Swapping side chains on a minibinder for a Listeria beta-propeller

The target is a PQQ-binding-like beta-propeller repeat protein from Listeria, or possibly one domain of it.

Target sequence: MISVHLKLDGTPYRAHHSLGIYELEDAIVFLHSMLGDVTNERITKDTIFPKYIIADLFTLDFTKHTQNSLVYSDEGTLLGNCCKCTSENQKLFLNTMYYKPIDGGVTGDSNRHNTLAKLIEIRTDALIEISESPAPITMEYCETKTYTFGEYRVHMISAFTMECRLSETNTVVWKLRLSAYLYTEIEEKNGKLYFGTAAKGGQFYSISLQDGKIIFEYNTGGTTNYVWYEGNVLMVDKKGDIILLDSKIGKLIKRYTLRRSDSSKQRLQATPDILVKDDKIYSVAISRENFYEFYAVCVDL

Starting binder sequence: MSDLNKLEELGREFNKKYIELAMKGANSKELKDLEAFGKPMQSLISGIKSGELTDKAAIQEMIEEAKKVLKEMDELLEKLNK

Here is the predicted structure of the unmutated complex.
Amino acid sequence: MISVHLKLDGTPYRAHHSLGIYELEDAIVFLHSMLGDVTNERITKDTIFPKYIIADLFTLDFTKHTQNSLVYSDEGTLLGNCCKCTSENQKLFLNTMYYKPIDGGVTGDSNRHNTLAKLIEIRTDALIEISESPAPITMEYCETKTYTFGEYRVHMISAFTMECRLSETNTVVWKLRLSAYLYTEIEEKNGKLYFGTAAKGGQFYSISLQDGKIIFEYNTGGTTNYVWYEGNVLMVDKKGDIILLDSKIGKLIKRYTLRRSDSSKQRLQATPDILVKDDKIYSVAISRENFYEFYAVCVDL
Amino acid sequence: MSDLNKLEELGREFNKKYIELAMKGANSKELKDLEAFGKPMQSLISGIKSGELTDKAAIQEMIEEAKKVLKEMDELLEKLNK
Repeated sequence: MISVHLKLDGTPYRAHHSLGIYELEDAIVFLHSMLGDVTNERITKDTIFPKYIIADLFTLDFTKHTQNSLVYSDEGTLLGNCCKCTSENQKLFLNTMYYKPIDGGVTGDSNRHNTLAKLIEIRTDALIEISESPAPITMEYCETKTYTFGEYRVHMISAFTMECRLSETNTVVWKLRLSAYLYTEIEEKNGKLYFGTAAKGGQFYSISLQDGKIIFEYNTGGTTNYVWYEGNVLMVDKKGDIILLDSKIGKLIKRYTLRRSDSSKQRLQATPDILVKDDKIYSVAISRENFYEFYAVCVDL
Repeated sequence: MSDLNKLEELGREFNKKYIELAMKGANSKELKDLEAFGKPMQSLISGIKSGELTDKAAIQEMIEEAKKVLKEMDELLEKLNK
């Protein structure tokens, strides 16, 4: 059974970028960024930057069939590659980095922007700015990662080359060239590494930690995020469907085709943002006819 | 040190173009794909600063990849400017 939950009335919402799906109390939070209605404006050196929506929060309480739509807005541009949402003591925090224009600032003029870090608490009924501070160059704000798995260290040494070394001797054990950028964290389970890659040529990988040999790869053709379900993995494939893959050999177990719940039954394009809770898949899907029309989706596993 | 300065310069240029693309209405897939470039760039910058990354050929590959991404961004900007 496929169930789509779209603002409880089945209508789409307007967004530019999905920032993830999170649990908060008894709700599922769909987090987005939006430029307001600036897509029709010409940007010049004389443009006054409109309000930029840093987060557009949906909260869905399926037990009460309620929905909140919360907006936090400020002037500036959110840097999606530097956003991180974390959960601490059942509270949700959005750590952002963004460019804020200075008088006379225009798009592309780094001397006319401040780079700022902003911490926002996400509640089911409010978005609360906790702090705003100067931030370094955006690339320094992004988390960097060397992964340690027992005696091994794994990291990217170029845009596409993954390298494993022995920690004690700092000697190379293996190298693997990926088809696209590393997108997810690298997870280790029972001597196997699991990760997804992004952009053109994106794939899901399972490889041997010990020797870097590919156990399987699954070509999604795009940005590949994944989540675990009962020892297997859910992801979005090149058809824009959610799929369940066997984690041992990468065989397709099940396909979930997302459709509007209204009479049109139009097929939607799933985004890489997936959350599993209580044997349900929560996802963000996009209209195939208008890629600014987003749908909050819930389907039974 | 010269390689680090070059990577940081390319990163600033990337961020400027990303902002312009977002404001010109690039869609979620286009933005998500560009966003993914940030992780390999930051990992290399961190590795250079820590002294762990010393392979000059790999660093040059990242510089060339950044230049390719910037060119693709310019092409997308041109398309969106119609």

Every structure and effect described here comes from computation, not measurement.

The first candidate makes two swaps in the binder's second helix, D33N and E35S. Applied to the starting design, the pair is predicted to be binding-neutral. D33 hydrogen-bonds to target T223 and rests against A199, while the asparagine only grazes them. The short serine at 35 keeps a contact with target N81 but gives up the glutamate's hydrogen bond to H17. New contacts elsewhere, including binder N15 against target M139, may offset these losses. The starting design remains the running best.

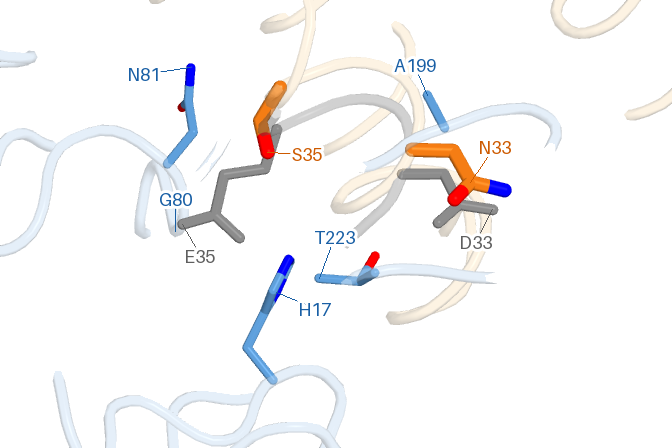
E35S and D33N near target H17, G80, N81, A199 and T223, with old side chains in gray, new ones in orange and target residues in blue. The close-ups each come from a single predicted structure, whose polar contacts are dashed; only those that persist from model to model count as bonds in the text.

Next is F14Y, in the first helix. The modelled interface after this swap is plausibly as stable as before. The phenylalanine only brushes target N81, and the tyrosine makes no consistent contact, so its added hydroxyl seems to find no partner on the target. The swap is not kept.

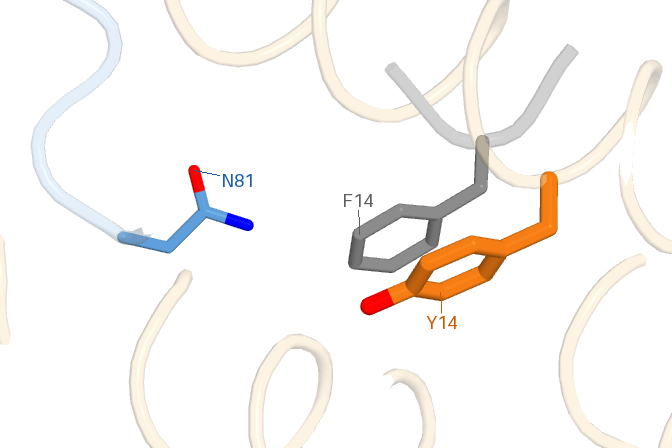
F14Y, shown with target N81.

Once Y18L is introduced, one turn along the same helix, the predicted interaction persists essentially unaltered. The tyrosine skims target H17 and G80, and the smaller leucine has no lasting contact with the target. The ring apparently contributes little in this design, and the running best stays as it is.

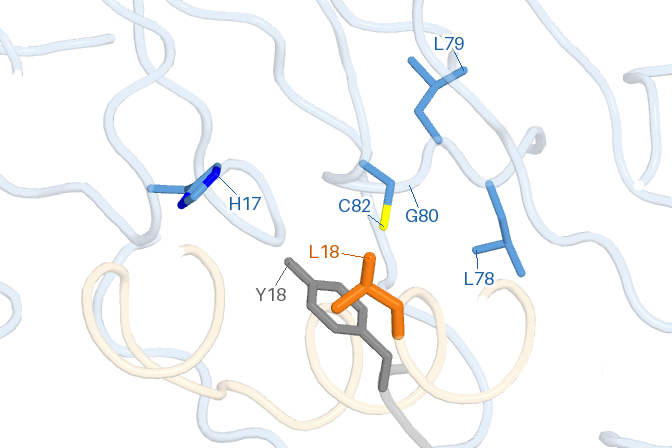
Y18L beside target H17, L78, L79, G80 and C82.

When Y18E and E65D are introduced together, predicted binding is weakened. Glutamate at 18 makes only a glancing contact with target N81. In the third helix, E65 lies against target F160 and Y181 and hydrogen-bonds to the tyrosine, whereas aspartate, one carbon shorter, keeps only F160. Binder K39 also loses its hydrogen bond to the backbone of target Y183. Shorter reach at 65 is a reasonable suspect, but the new charge at 18 could matter too. Both swaps are dropped.

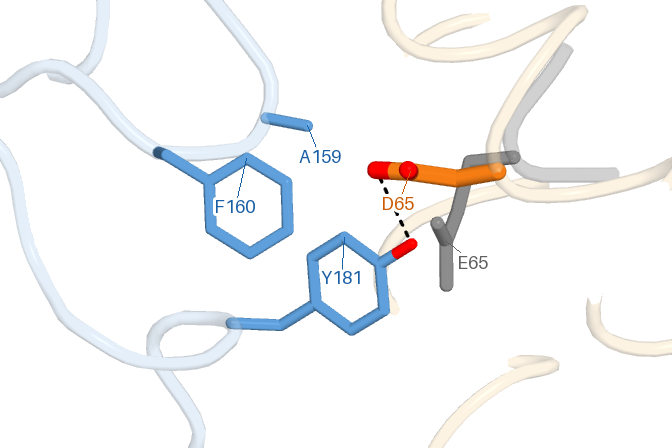
E65D with target A159, F160 and Y181.

Another candidate combines R12E, N27D and Q42H. Applied to the running best, the set is computed to be binding-neutral. Position 12 is at the fringe of target I137 with either charge, and aspartate at loop position 27 sits more loosely against target F291 than asparagine does. In the second helix, Q42 contacts target M139 and C142 and hydrogen-bonds to the M139 backbone, while histidine just grazes T138 and C142. The contacts do not explain why this loosening costs so little. Nothing is carried forward.

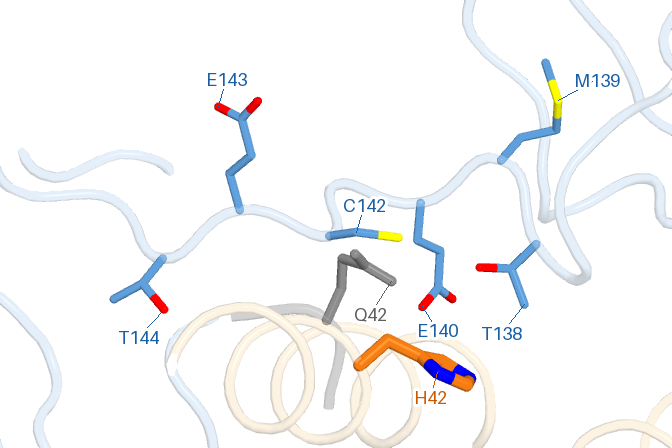
Q42H among target T138, M139, E140, C142, E143 and T144.

The predicted interface after Y18Q, A22S and L31A is plausibly as stable as before. All three original residues touch the target only lightly, around H16 and H17. Glutamine at 18 and alanine at 31 lose that touch, and serine at 22 brushes target A15, H17, L35 and L78. The binder shifts its position, and its K29 gains a hydrogen bond to the backbone of target G221. This looks like an even trade of weak contacts, and the starting design still stands.

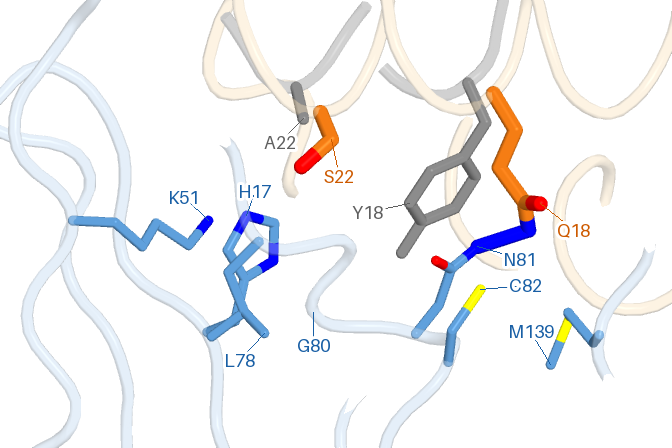
A22S and Y18Q with target H17, K51, L78, G80, N81, C82 and M139.

Once A22H, F37K and N81D are introduced into the binder, its predicted interaction with the target strengthens. Near the end of the first helix, histidine at 22 settles against target L35, which alanine hardly reaches. Lysine at 37 lies against target Y181 as phenylalanine did, probably using its long hydrocarbon stem. Binder position 81 makes no regular target contact before or after.

Nearby, binder S28 gains a hydrogen bond to the backbone of target S18, K32 forms a salt bridge with target D273, and A36 meets target Y183. Better filling at 22 is an appealing explanation, though no swap is tested alone. All three go into the new running best.

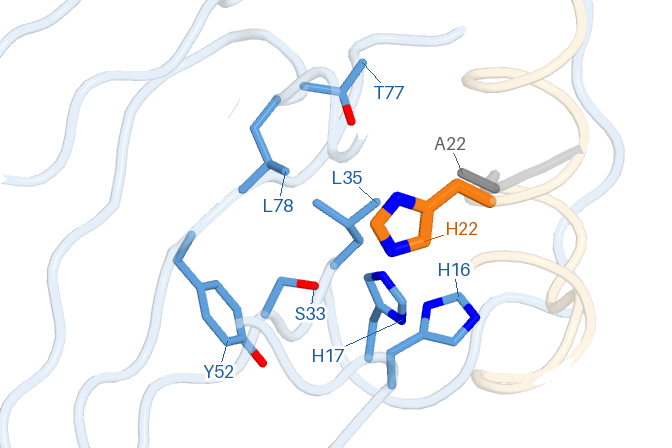
A22H with target H16, H17, S33, L35, Y52, T77 and L78.

When E61A is introduced into the third helix of the running best, predicted binding is greatly weakened. The glutamate hydrogen-bonds to target S158 and forms a salt bridge with R177. Alanine's methyl group can do neither, and it makes no stable contact. More distant contacts go too, including those of binder S28 and A36. Since this is a single swap, it suggests that the carboxylate helps anchor the whole binder. E61 stays.

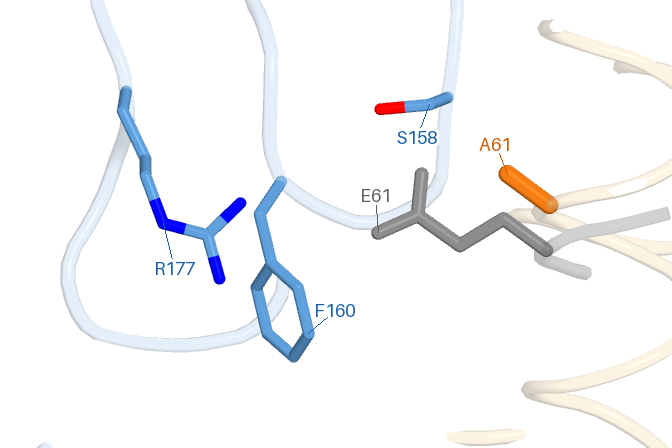
E61A with target S158, F160 and R177.

The next candidate carries E35N, K39Y and E52H. Applied to the running best, these swaps are predicted to disfavor binding strongly. Beforehand, E35 hydrogen-bonds to target H17 and rests on G80 and N81, K39 bonds to the backbone of target Y183, and loop residue E52 skims target T146. Afterwards the binder cannot be placed reliably on the target, so there are no new contacts to interpret. Changing two hydrogen-bonding residues on one face of the second helix may be too much, but no single swap can be blamed. All are discarded.

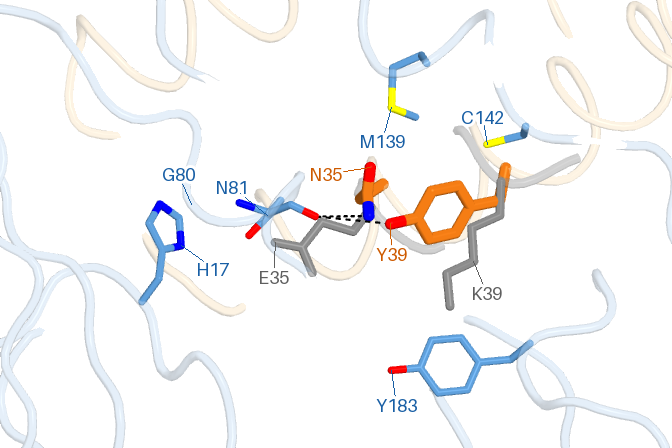
E35N and K39Y with target H17, G80, N81, M139, C142 and Y183.

The modelled interface after S28P and E65D is plausibly much less stable. At the start of the second helix, S28 hydrogen-bonds to target H17 and the backbone of S18. Proline has neither a hydroxyl nor a backbone NH to donate, and it leans against target F291 instead. Aspartate at 65 keeps the hydrogen bond to target Y181 this time but loses F160. The lost serine bonds may well matter, although both candidates containing E65D fare worse, and in each the shorter acid holds only one of the two aromatic partners. Neither swap is kept.

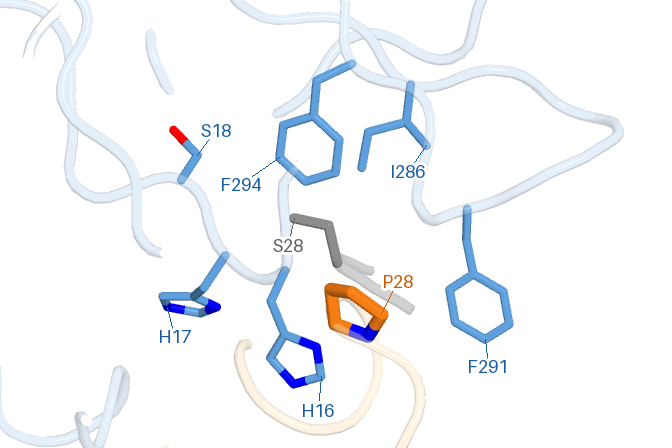
S28P with target H16, H17, S18, I286, F291 and F294.

Once E35D, Q42M and M62Q are introduced, the computed interaction weakens. Aspartate at 35 still touches target N81 but loses H17 and G80. Methionine at 42 keeps target C142 and trades M139 for T138. In the third helix, glutamine at 62 adds a hydrogen bond to the backbone of target A159, which methionine only brushes. Elsewhere, binder I19 leaves target T77, and K49 loses its salt bridge with target E140. The losses seem to outweigh the gains, and the running best is unchanged.

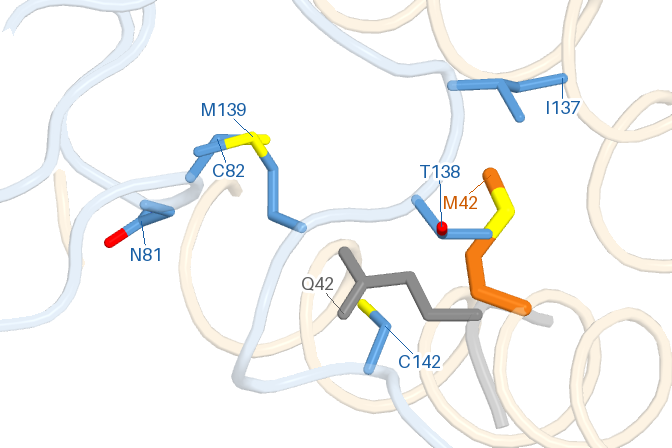
Q42M with target N81, C82, I137, T138, M139 and C142.

When K29F and S46N are introduced at opposite ends of the second helix, predicted binding is improved. K29 has no consistent partner, but the phenylalanine nestles against target Q269, A270, T271, I286 and F291. An aromatic ring suits a patch with those last two nonpolar side chains. At 46, serine's faint contact with target T144 gives way to an asparagine hydrogen bond to the C142 backbone. Either swap or both could be responsible, and the gain comes despite the loss of binder K49's salt bridge with target E140. Both join the running best.

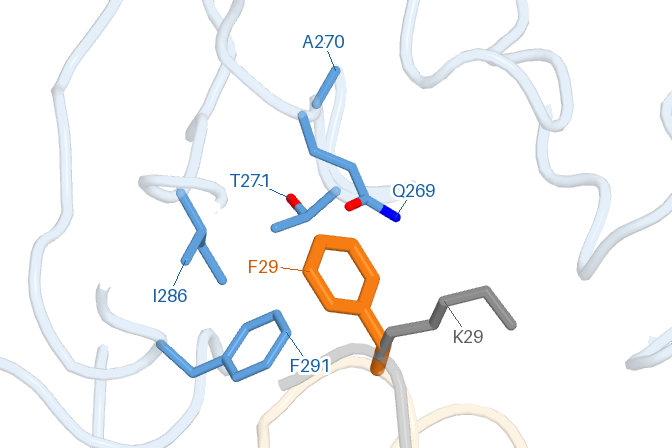
K29F with target Q269, A270, T271, I286 and F291.

Applied to the running best, P40N is predicted to favor binding. In the middle of the second helix, proline rests against target Y181. Asparagine preserves that contact and adds a hydrogen bond to the backbone of L182, while binder E35 fits more closely against target H17. The added bond is a likely contributor, and removing a mid-helix proline may also relieve strain. This candidate becomes the running best.

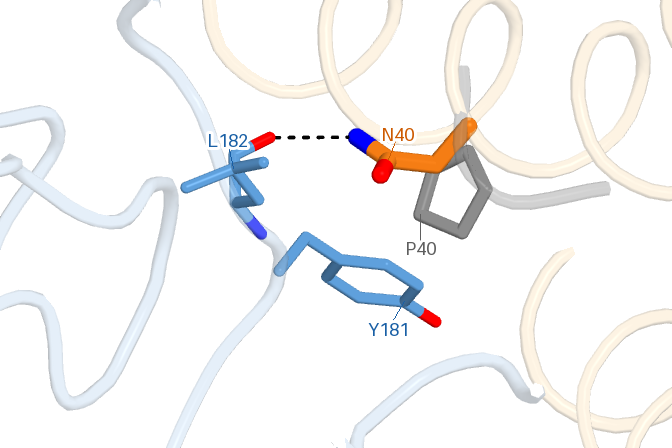
P40N with target Y181 and L182.

The predicted interface after E35K is plausibly less stable. The glutamate hydrogen-bonds to target H17 and contacts G80 and N81, while the oppositely charged lysine leaves H17 and bonds to the backbone of N81 and C83. The first helix also loses contacts: binder Y18 with target L79, H22 with H16, and M23 with L35. Serine dropped the H17 bond without a clear penalty in the first candidate, so that loss may not be the whole story, and the disturbed first helix may count as well. E35 is retained.

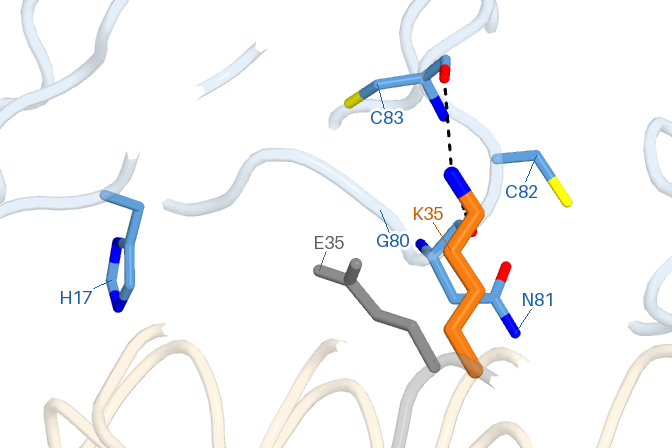
E35K with target H17, G80, N81, C82 and C83.

The best design overall is therefore the P40N candidate, carrying A22H, K29F, F37K, P40N, S46N and N81D. Its interface is modelled with confidence, and it is predicted to bind far better than the starting design.

Final binder sequence: MSDLNKLEELGREFNKKYIELHMKGANSFELKDLEAKGKNMQSLINGIKSGELTDKAAIQEMIEEAKKVLKEMDELLEKLDK

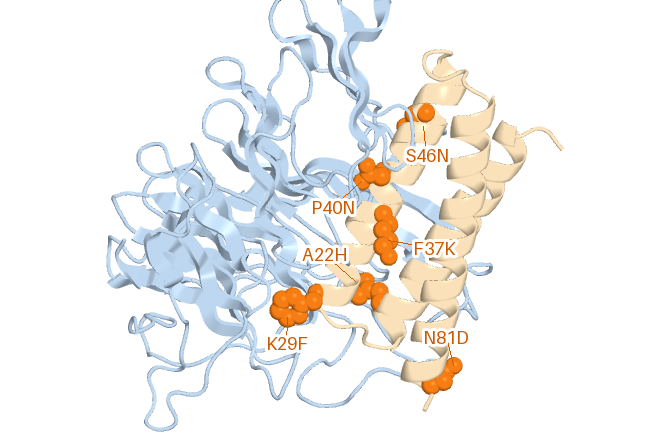
The final complex, with the target in pale blue, the binder in pale orange and the side chains that differ from the start as orange spheres.

The predictions favor a binder that meets this target with all three helices. The clearest single-swap evidence supports glutamate at binder position 61, facing target S158 and R177, asparagine at 40, reaching the L182 backbone, and glutamate over lysine at 35, beside H17.

Evidence from combined swaps favors an aromatic ring at 29 against target I286 and F291, histidine at 22 by target L35, and asparagine at 46 for the target's C142 backbone. It also supports keeping a small hydrogen-bonding residue at 28 for target H17 and S18, and a full-length glutamate at 65 for target F160 and Y181. Binder I19 and M23 supply nonpolar contacts around target T77, and K32 pairs with target D273, though these three are never varied.

The predictions argue against removing the acid at 61 or reversing the charge at 35 and, less certainly, against proline at 28 or aspartate at 65. The swaps tried at 14 and 18 offer no predicted gain.